# Swapping side chains on a cysteine synthase minibinder

The surface this binder covers on cysteine synthase is mostly loops, some rich in glycine, alongside a helix bearing both greasy and acidic side chains. The binder is a helical miniprotein of 66 residues.

Target sequence: MLYGNSIDLIGNTPMFKLNNMQEENMADVYIKLEKFNPGGSIKDRAALGMIEEAEKMGKIKPGDIIVEPTSGNTGIGLAMVGRLKGYKVIIVMPDSMSIERRNMIKAYGAELVLTEGNKGMTGAIEKAEELARDKKGYFIPQQFSNRANSKKHYETTAVEILKDVEDLDAFVASVGTGGTIAGIGRRLKEFNKNIKVVAVEPHNSPVISGGKAAPHKIQGIGAGFIPDVYEKDVVDDVMTITDEESYEYARRFGAEEGILVGISSGANIAAAIKIAKKLGKGKKVVTVAPDGGEKYISTGLYDK

Starting binder: EKLYEKYMSEEEYERLKYVMKKWFGLTDEQFEEWFEDLAEYAKKHGYGKDDFGFLFNQFLDFFQYY

This is the structural model for those sequences.
């Protein structure tokens, strides 16, 4: 396929059928590989969706300034998409963040504003508000409260899943902002109400299941509260996955299938396999791998 | 009397409450439950005021990778 604009490379990501990790008498497991987005993660879709919705609503126009407090994948997505659409992008983060993430954001031409590390993300949020306060032409997407996030998954990710695995019996995804499971879950239920939608959360912080918030190691999910974007009515069941299982399955997927994935991908794959064993041969389970494993090497994910 | 006083100043608590409500959409009830969970975890594991910032950064790590 030939593309003339890098924005058009966002989405249409590969669907991988579990192979070497597949066991006899379990359902087939399909993993949508979001690392193949041009910015390296599923958040390219959210970034595009939030910008497109702001454009549609007349909140921004080319030349305007996008400000987001983040050091994660959303910042990378916003830097890339914003630059390509003619926006100035300012990413605000604590100065305690890794040099690698800073360099990626700068490489896309975004401005980086660093805040005191000891103030954490609260400091970055306050600085972002200060930069945009009472100024025309500034826009803060606010990924945790912006439903354009889930809308993009409804319109694109879910459609792609149905194109590749129309007869899926279950869809499984961990909950960060809730956008992935809400958008995909709603679209899948509209297509076939019998498709099971399963949310995944950290075992150590199982707030969706009615437990208590606590620290855990599964980066990008389990914020310690039920996110506003999360849609309880589309979710049929909630599973917990441990830190250990998340690390194990990310490592196994890399070693046995040849694809390095991030920590939350390990949680999704572990959950999908558990469901596949429960459903049995002849059924189909779909999950997502939100990003690649390359960004997690320094965290010890792939250390023994 | 107030739970947060073991861990932070009133100014820090109100700033945190503002952030969690405005940026993450928590209701007053959700914020209070969230904070109580963190404080209970801190108490159970022997964390005090000097350690609560570490716990806080652990929760902020989730936000950092979004």

All structures and binding effects described here are computed, not measured. Each mutant is built on and compared with the current lead, the best design so far.

## Val19→Ile/Phe63→Tyr/Gln64→Met/Tyr66→Gln

What do one swap in helix 2 and three near the C-terminus do?

Result: Together they are predicted to boost binding, and this mutant becomes the current lead. Ile19 keeps valine's contacts and also reaches target Glu126, while Tyr63 stays against target Phe144. Met64 loses contact with target Gly72 and Met97, and Gln66 gives up hydrogen bonds to target Thr74. Elsewhere, binder Lys22 gains a salt bridge to target Glu129. No single swap can take the credit.

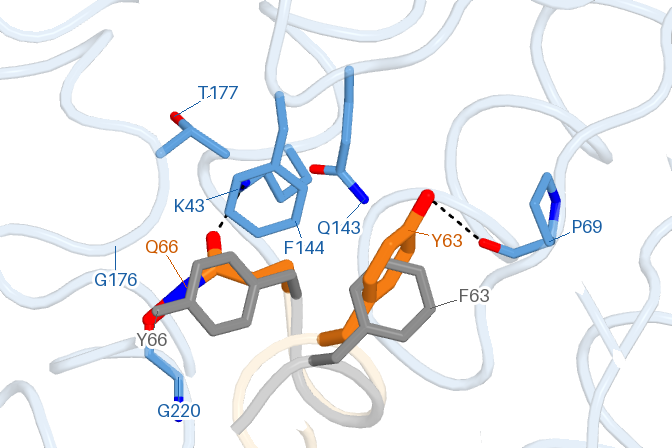
Tyr66→Gln/Phe63→Tyr near target Lys43, Phe144 and Gly220, with old side chains gray, new ones orange and target residues blue. The close-ups each come from a single predicted structure, whose polar contacts are dashed; a bond that most other predictions lack is treated as absent in the text.

## Trp23→Leu

Can leucine stand in for tryptophan in helix 2?

Result: The swap is predicted to diminish binding. Trp23 touches target Pro69, Ile125, Glu129, Ile140 and Gln142, and hydrogen-bonds to Glu129. Leucine reaches only Ile125, probably leaving much of this pocket empty.

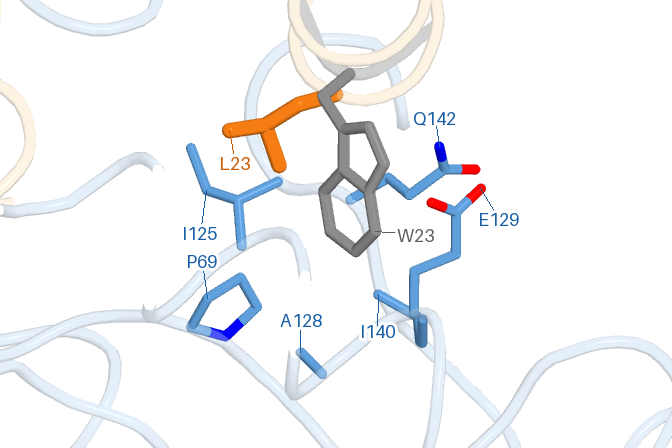
Trp23→Leu among target Pro69, Ile125, Glu129 and Ile140.

## Gln30→Ile

What if this helix 3 glutamine turns hydrophobic?

Result: Diminished binding is predicted. Gln30 hydrogen-bonds to the backbone of target Ile226. Isoleucine's side chain cannot do that and finds no lasting contact instead, which likely explains the loss.

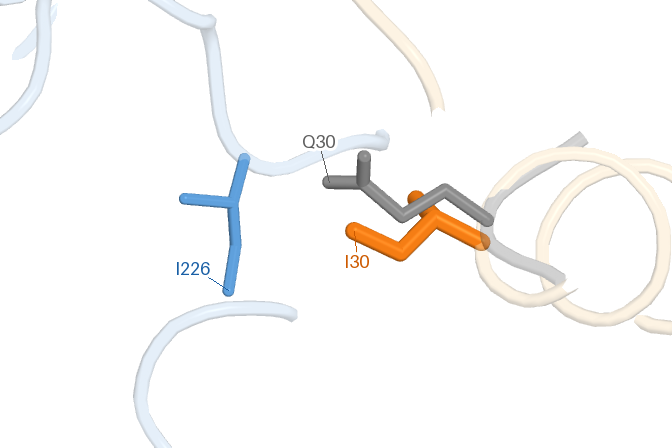
Gln30→Ile beside target Ile226.

## Lys22→His

How does histidine compare with lysine in helix 2?

Result: Predicted binding is about unchanged, and Lys22 stays. Histidine loses the salt bridge and only grazes target Glu129 and Gln142, while binder Phe62 gains a backbone hydrogen bond to target Gly220. The bridge may be worth little, or its loss may be offset.

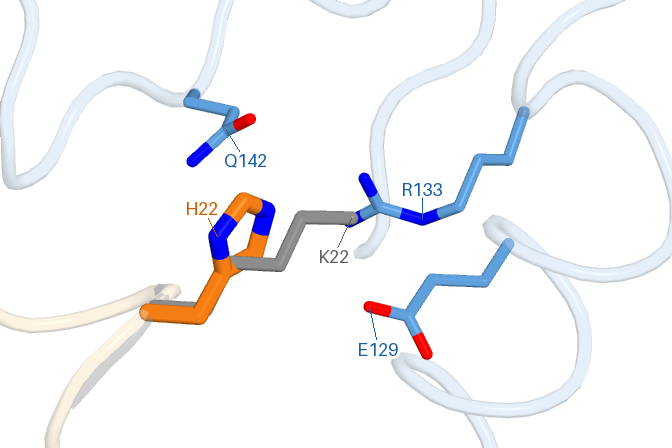
Lys22→His near target Glu129, Arg133 and Gln142.

## Trp23→Gln/Asp37→Trp/Glu40→Trp/Met64→Asn

What happens when two hydrophobic residues become amides and two acids become tryptophans?

Result: The combination is predicted to diminish binding sharply. In the current lead, Trp23 fills its pocket, both acids lie against target Lys212, and Met64 touches target Met121. The mutant cannot be placed reliably on the target, so its contacts are unknown and the blame cannot be divided.

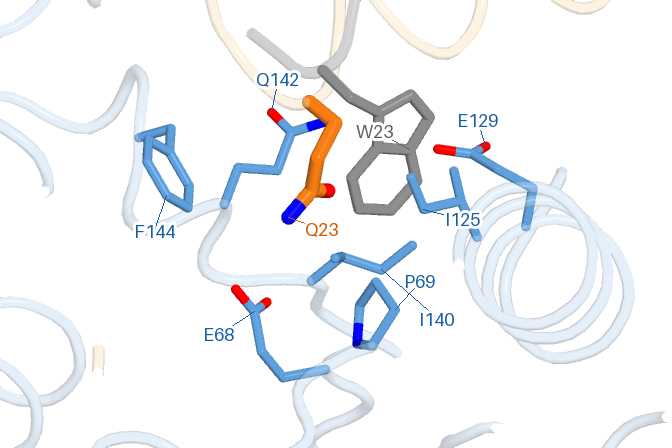
The Trp23→Gln site, with target Pro69, Ile125 and Glu129.

## Phe24→Tyr/Gln30→Ile/Asp37→Gly/Leu55→Met

How do these swaps across helices 2, 3 and 4 add up?

Result: As a set, they are predicted to diminish binding. Tyr24 keeps phenylalanine's partners, and Met55 settles against target Pro215. However, Ile30 and Gly37 lose hydrogen bonds to the target backbone at Ile226 and Ala213. Gln30→Ile is unfavorable alone, so it plausibly contributes.

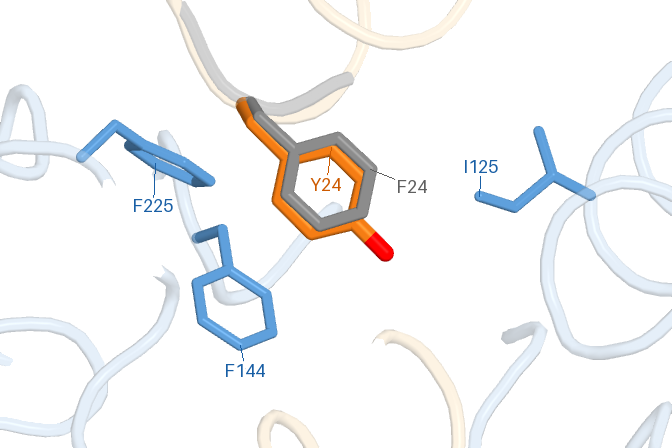
Phe24→Tyr with target Ile125, Phe144 and Phe225.

## Leu26→His

Does histidine suit the loop between helices 2 and 3?

Result: The prediction is diminished binding. Both side chains rest on target Phe225, so the contacts alone do not explain it. A polar imidazole may be a poorer partner for that greasy ring.

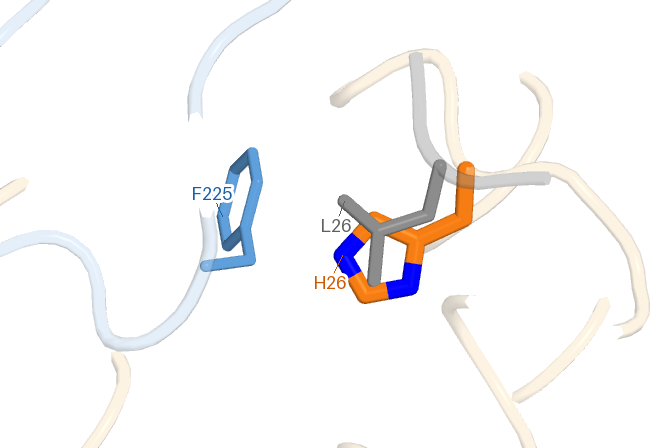
Leu26→His beside target Phe225.

## Ile19→Val

What does returning to the starting valine in helix 2 do?

Result: Reverting is predicted to diminish binding. Valine, one carbon smaller, still touches target Thr122 and Ile125 but no longer reaches Glu126. This isolates one swap from the first mutant and suggests that isoleucine's extra reach matters.

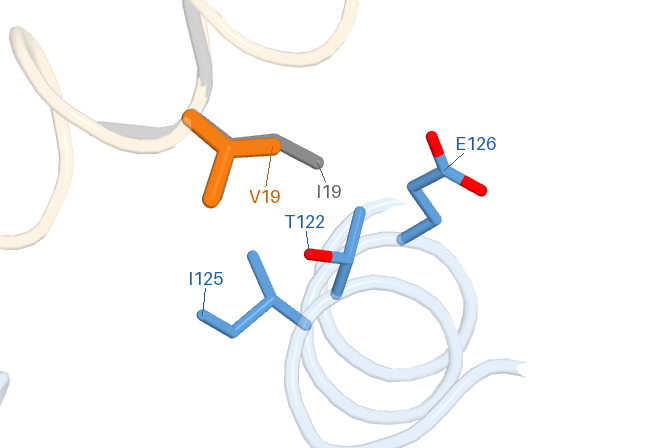
Ile19→Val with target Thr122, Ile125 and Glu126.

## Trp34→Phe

How does a smaller aromatic fare in helix 3?

Result: It is predicted to boost binding, and Phe34 joins the current lead. Phenylalanine keeps tryptophan's contacts with target Gly224 and Phe225 and adds Ala213. Binder Phe62 also gains a backbone hydrogen bond to target Gly220. The compact ring may let the binder sit closer to this target loop.

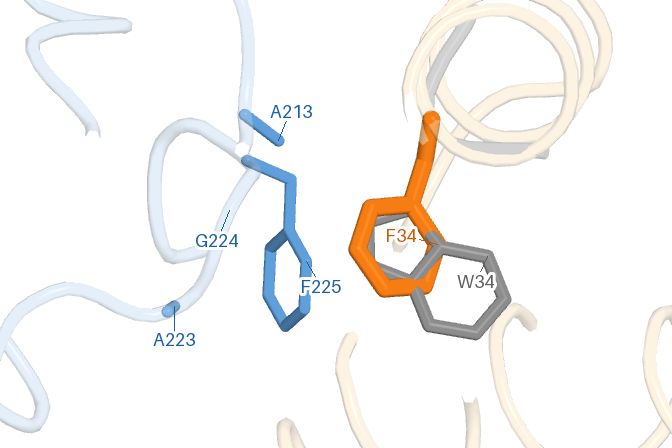
Trp34→Phe near target Ala213, Gly224 and Phe225.

## Leu38→Tyr

What about tyrosine one turn further along helix 3?

Result: This swap is predicted to diminish binding. Leucine only brushes target Ala213, whereas tyrosine covers Ala213, Ala214 and Pro215. But binder Phe34 and Phe59 lose their hold on that same Ala213, and binder Phe56 leaves target Thr122. The new ring seems to gain contacts at its neighbors' expense.

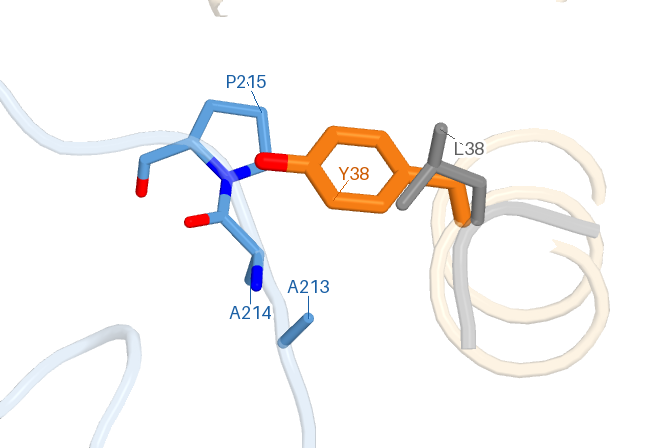
Leu38→Tyr beside target Ala213, Ala214 and Pro215.

## Gln66→Asn

Does the length of the C-terminal side chain matter?

Result: Predicted binding holds about steady, so Gln66 remains. As modelled in the current lead, it hydrogen-bonds to target Lys43, Thr70, Asn73, Thr177 and Gly220. The shorter asparagine touches Lys43 and bonds through its backbone to target Thr70 and Gln143. This polar pocket appears to accept either arrangement.

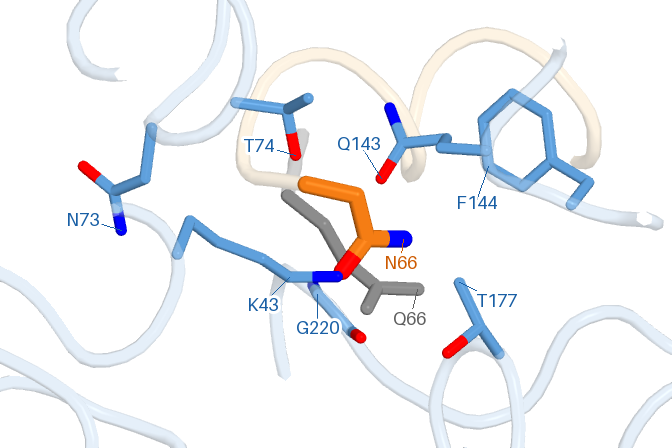
Gln66→Asn among target Lys43, Asn73, Gln143 and Thr177.

## Trp23→Ile

How does a beta-branched side chain do at this helix 2 position?

Result: Isoleucine is predicted to diminish binding. Like leucine, it keeps only target Ile125 from tryptophan's partners. Binder Tyr18 and Ile19 lose some packing too. Greasiness alone apparently cannot replace the broad indole and its hydrogen bond.

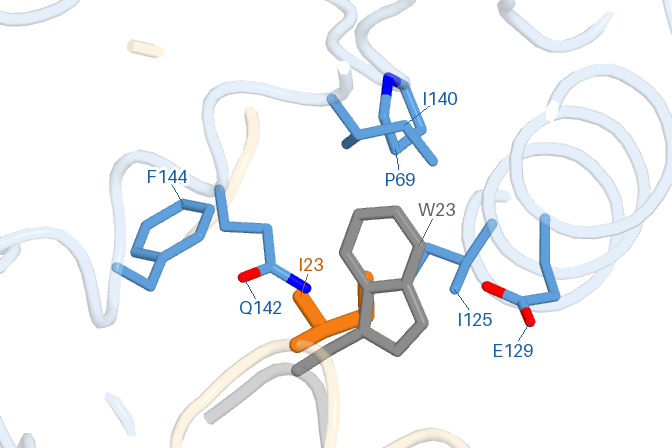
Trp23→Ile among target Pro69, Ile125, Glu129 and Gln142.

## Lys22→Arg

What if arginine carries this positive charge in helix 2?

Result: Binding is predicted to stay much the same, and the current lead keeps lysine. Arginine preserves the salt bridge to target Glu129 and hydrogen-bonds to target Gln142. Such bonds may do little more than replace bonds to water.

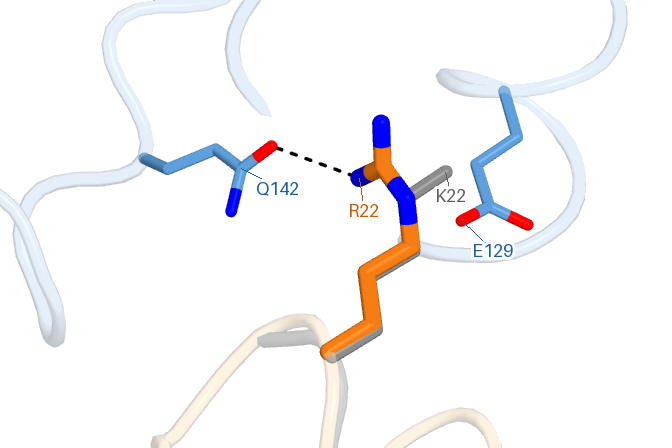
Lys22→Arg with target Glu129 and Gln142.

## Asp37→Trp

What does this helix 3 swap do on its own?

Result: Greatly diminished binding is predicted. Tryptophan keeps the hydrogen bond to target Ala213 but loses aspartate's contact with target Lys212. Binder Glu40 also stops packing against that lysine, Gln30 loses its bond to target Ile226, and Phe34 leaves target Ala213. Despite new contacts at binder Asn57, added bulk and lost charge seem to unseat helix 3.

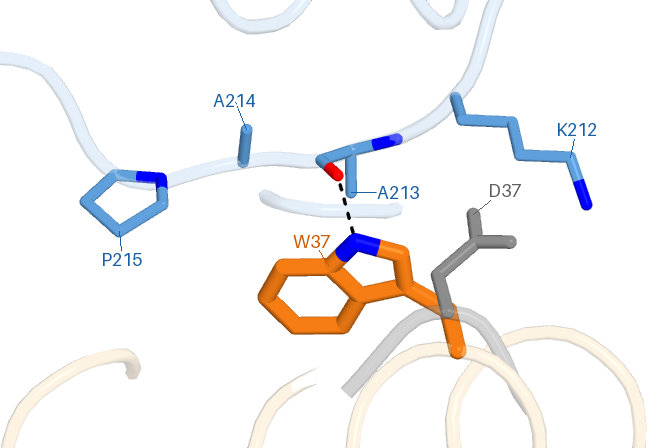
Asp37→Trp near target Lys212, Ala213 and Pro215.

## Leu26→Phe

How does phenylalanine behave in the loop after helix 2?

Result: It is predicted to diminish binding. Like leucine, it touches target Phe225, but binder Met20 and Phe34 lose contact with that ring, and gains in helix 4 evidently do not compensate. With histidine also unfavorable, leucine's shape may matter as much as its hydrophobicity.

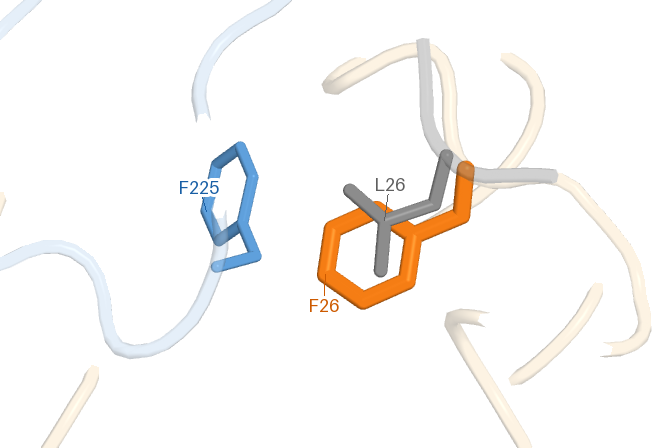
Leu26→Phe beside target Phe225.

## Phe24→Asp/Leu26→Val/Leu55→Lys/Asp61→Leu

What comes of changing charges in helices 2 and 4 while trimming a loop side chain?

Result: These swaps are predicted to diminish binding severely, and no dependable bound structure emerges. In the current lead, Phe24 lies against target Ile125, Phe144 and Phe225, and Asp61 hydrogen-bonds to the backbone of target Met121. Burying an acid at position 24 is a plausible culprit, though no mutant tests it alone.

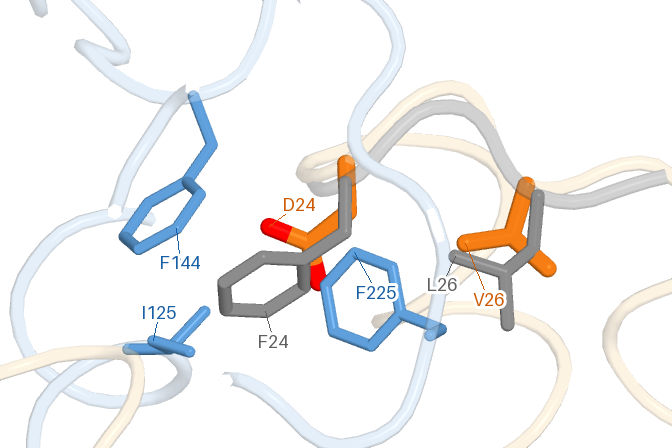
The Phe24→Asp/Leu26→Val sites, with target Ile125, Phe144 and Phe225.

## Phe62→Asn

Can a small amide replace an aromatic in helix 4?

Result: Asparagine is predicted to boost binding and enters the current lead. Phe62 lies against target His216, Lys217 and Gln219. Asn62 keeps the Gln219 contact and the backbone bond to target Gly220, and adds a hydrogen bond to the His216 backbone. Elsewhere, binder Gln66 gains a bond to target Thr74, while binder Asn57 loses bonds to target Lys119 and Thr122. The loop's available backbone may favor a polar partner.

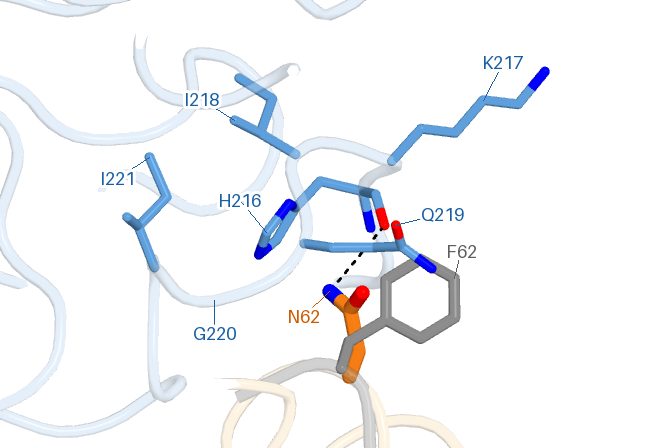
Phe62→Asn beside target His216, Lys217, Gln219 and Gly220.

## The final design

The best design carries Val19→Ile/Trp34→Phe/Phe62→Asn/Phe63→Tyr/Gln64→Met/Tyr66→Gln. Together these are predicted to boost binding greatly over the start, with a confidently modelled interface.

Final binder: EKLYEKYMSEEEYERLKYIMKKWFGLTDEQFEEFFEDLAEYAKKHGYGKDDFGFLFNQFLDNYMYQ

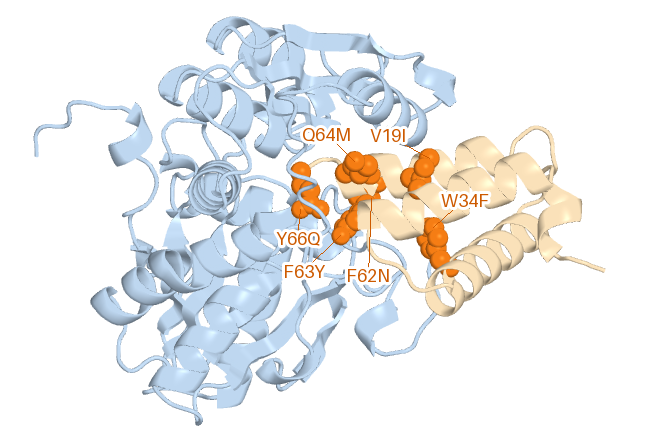
The final complex, with the target pale blue, the binder pale orange and side chains that differ from the start as orange spheres.

## What this target wants

Against the target helix bearing Ile125 and Glu129, the predictions favor tryptophan at binder position 23 and isoleucine over valine at 19. Around target Phe225, they favor a closely fitted hydrophobic cluster, with Leu26 and Phe34 alongside Met20 and Phe24.

Along the target loop from Lys212 to Ile226, they also favor polar side chains that hydrogen-bond to backbone: binder Gln30, Asp37 and Asn62. At the binder's tail, Tyr63 and Met64 cover target Phe144 and Gln66 reaches target Lys43, though none has a separately demonstrated benefit. Binder position 66 tolerates either amide, and 22 accepts lysine, arginine or histidine.

The predictions argue against shrinking binder Trp23, making position 30 hydrophobic, or putting rings at 26, 37 or 38, and less certainly against a charge at 24. Filling more space here often appears to cost contacts that neighboring residues already make.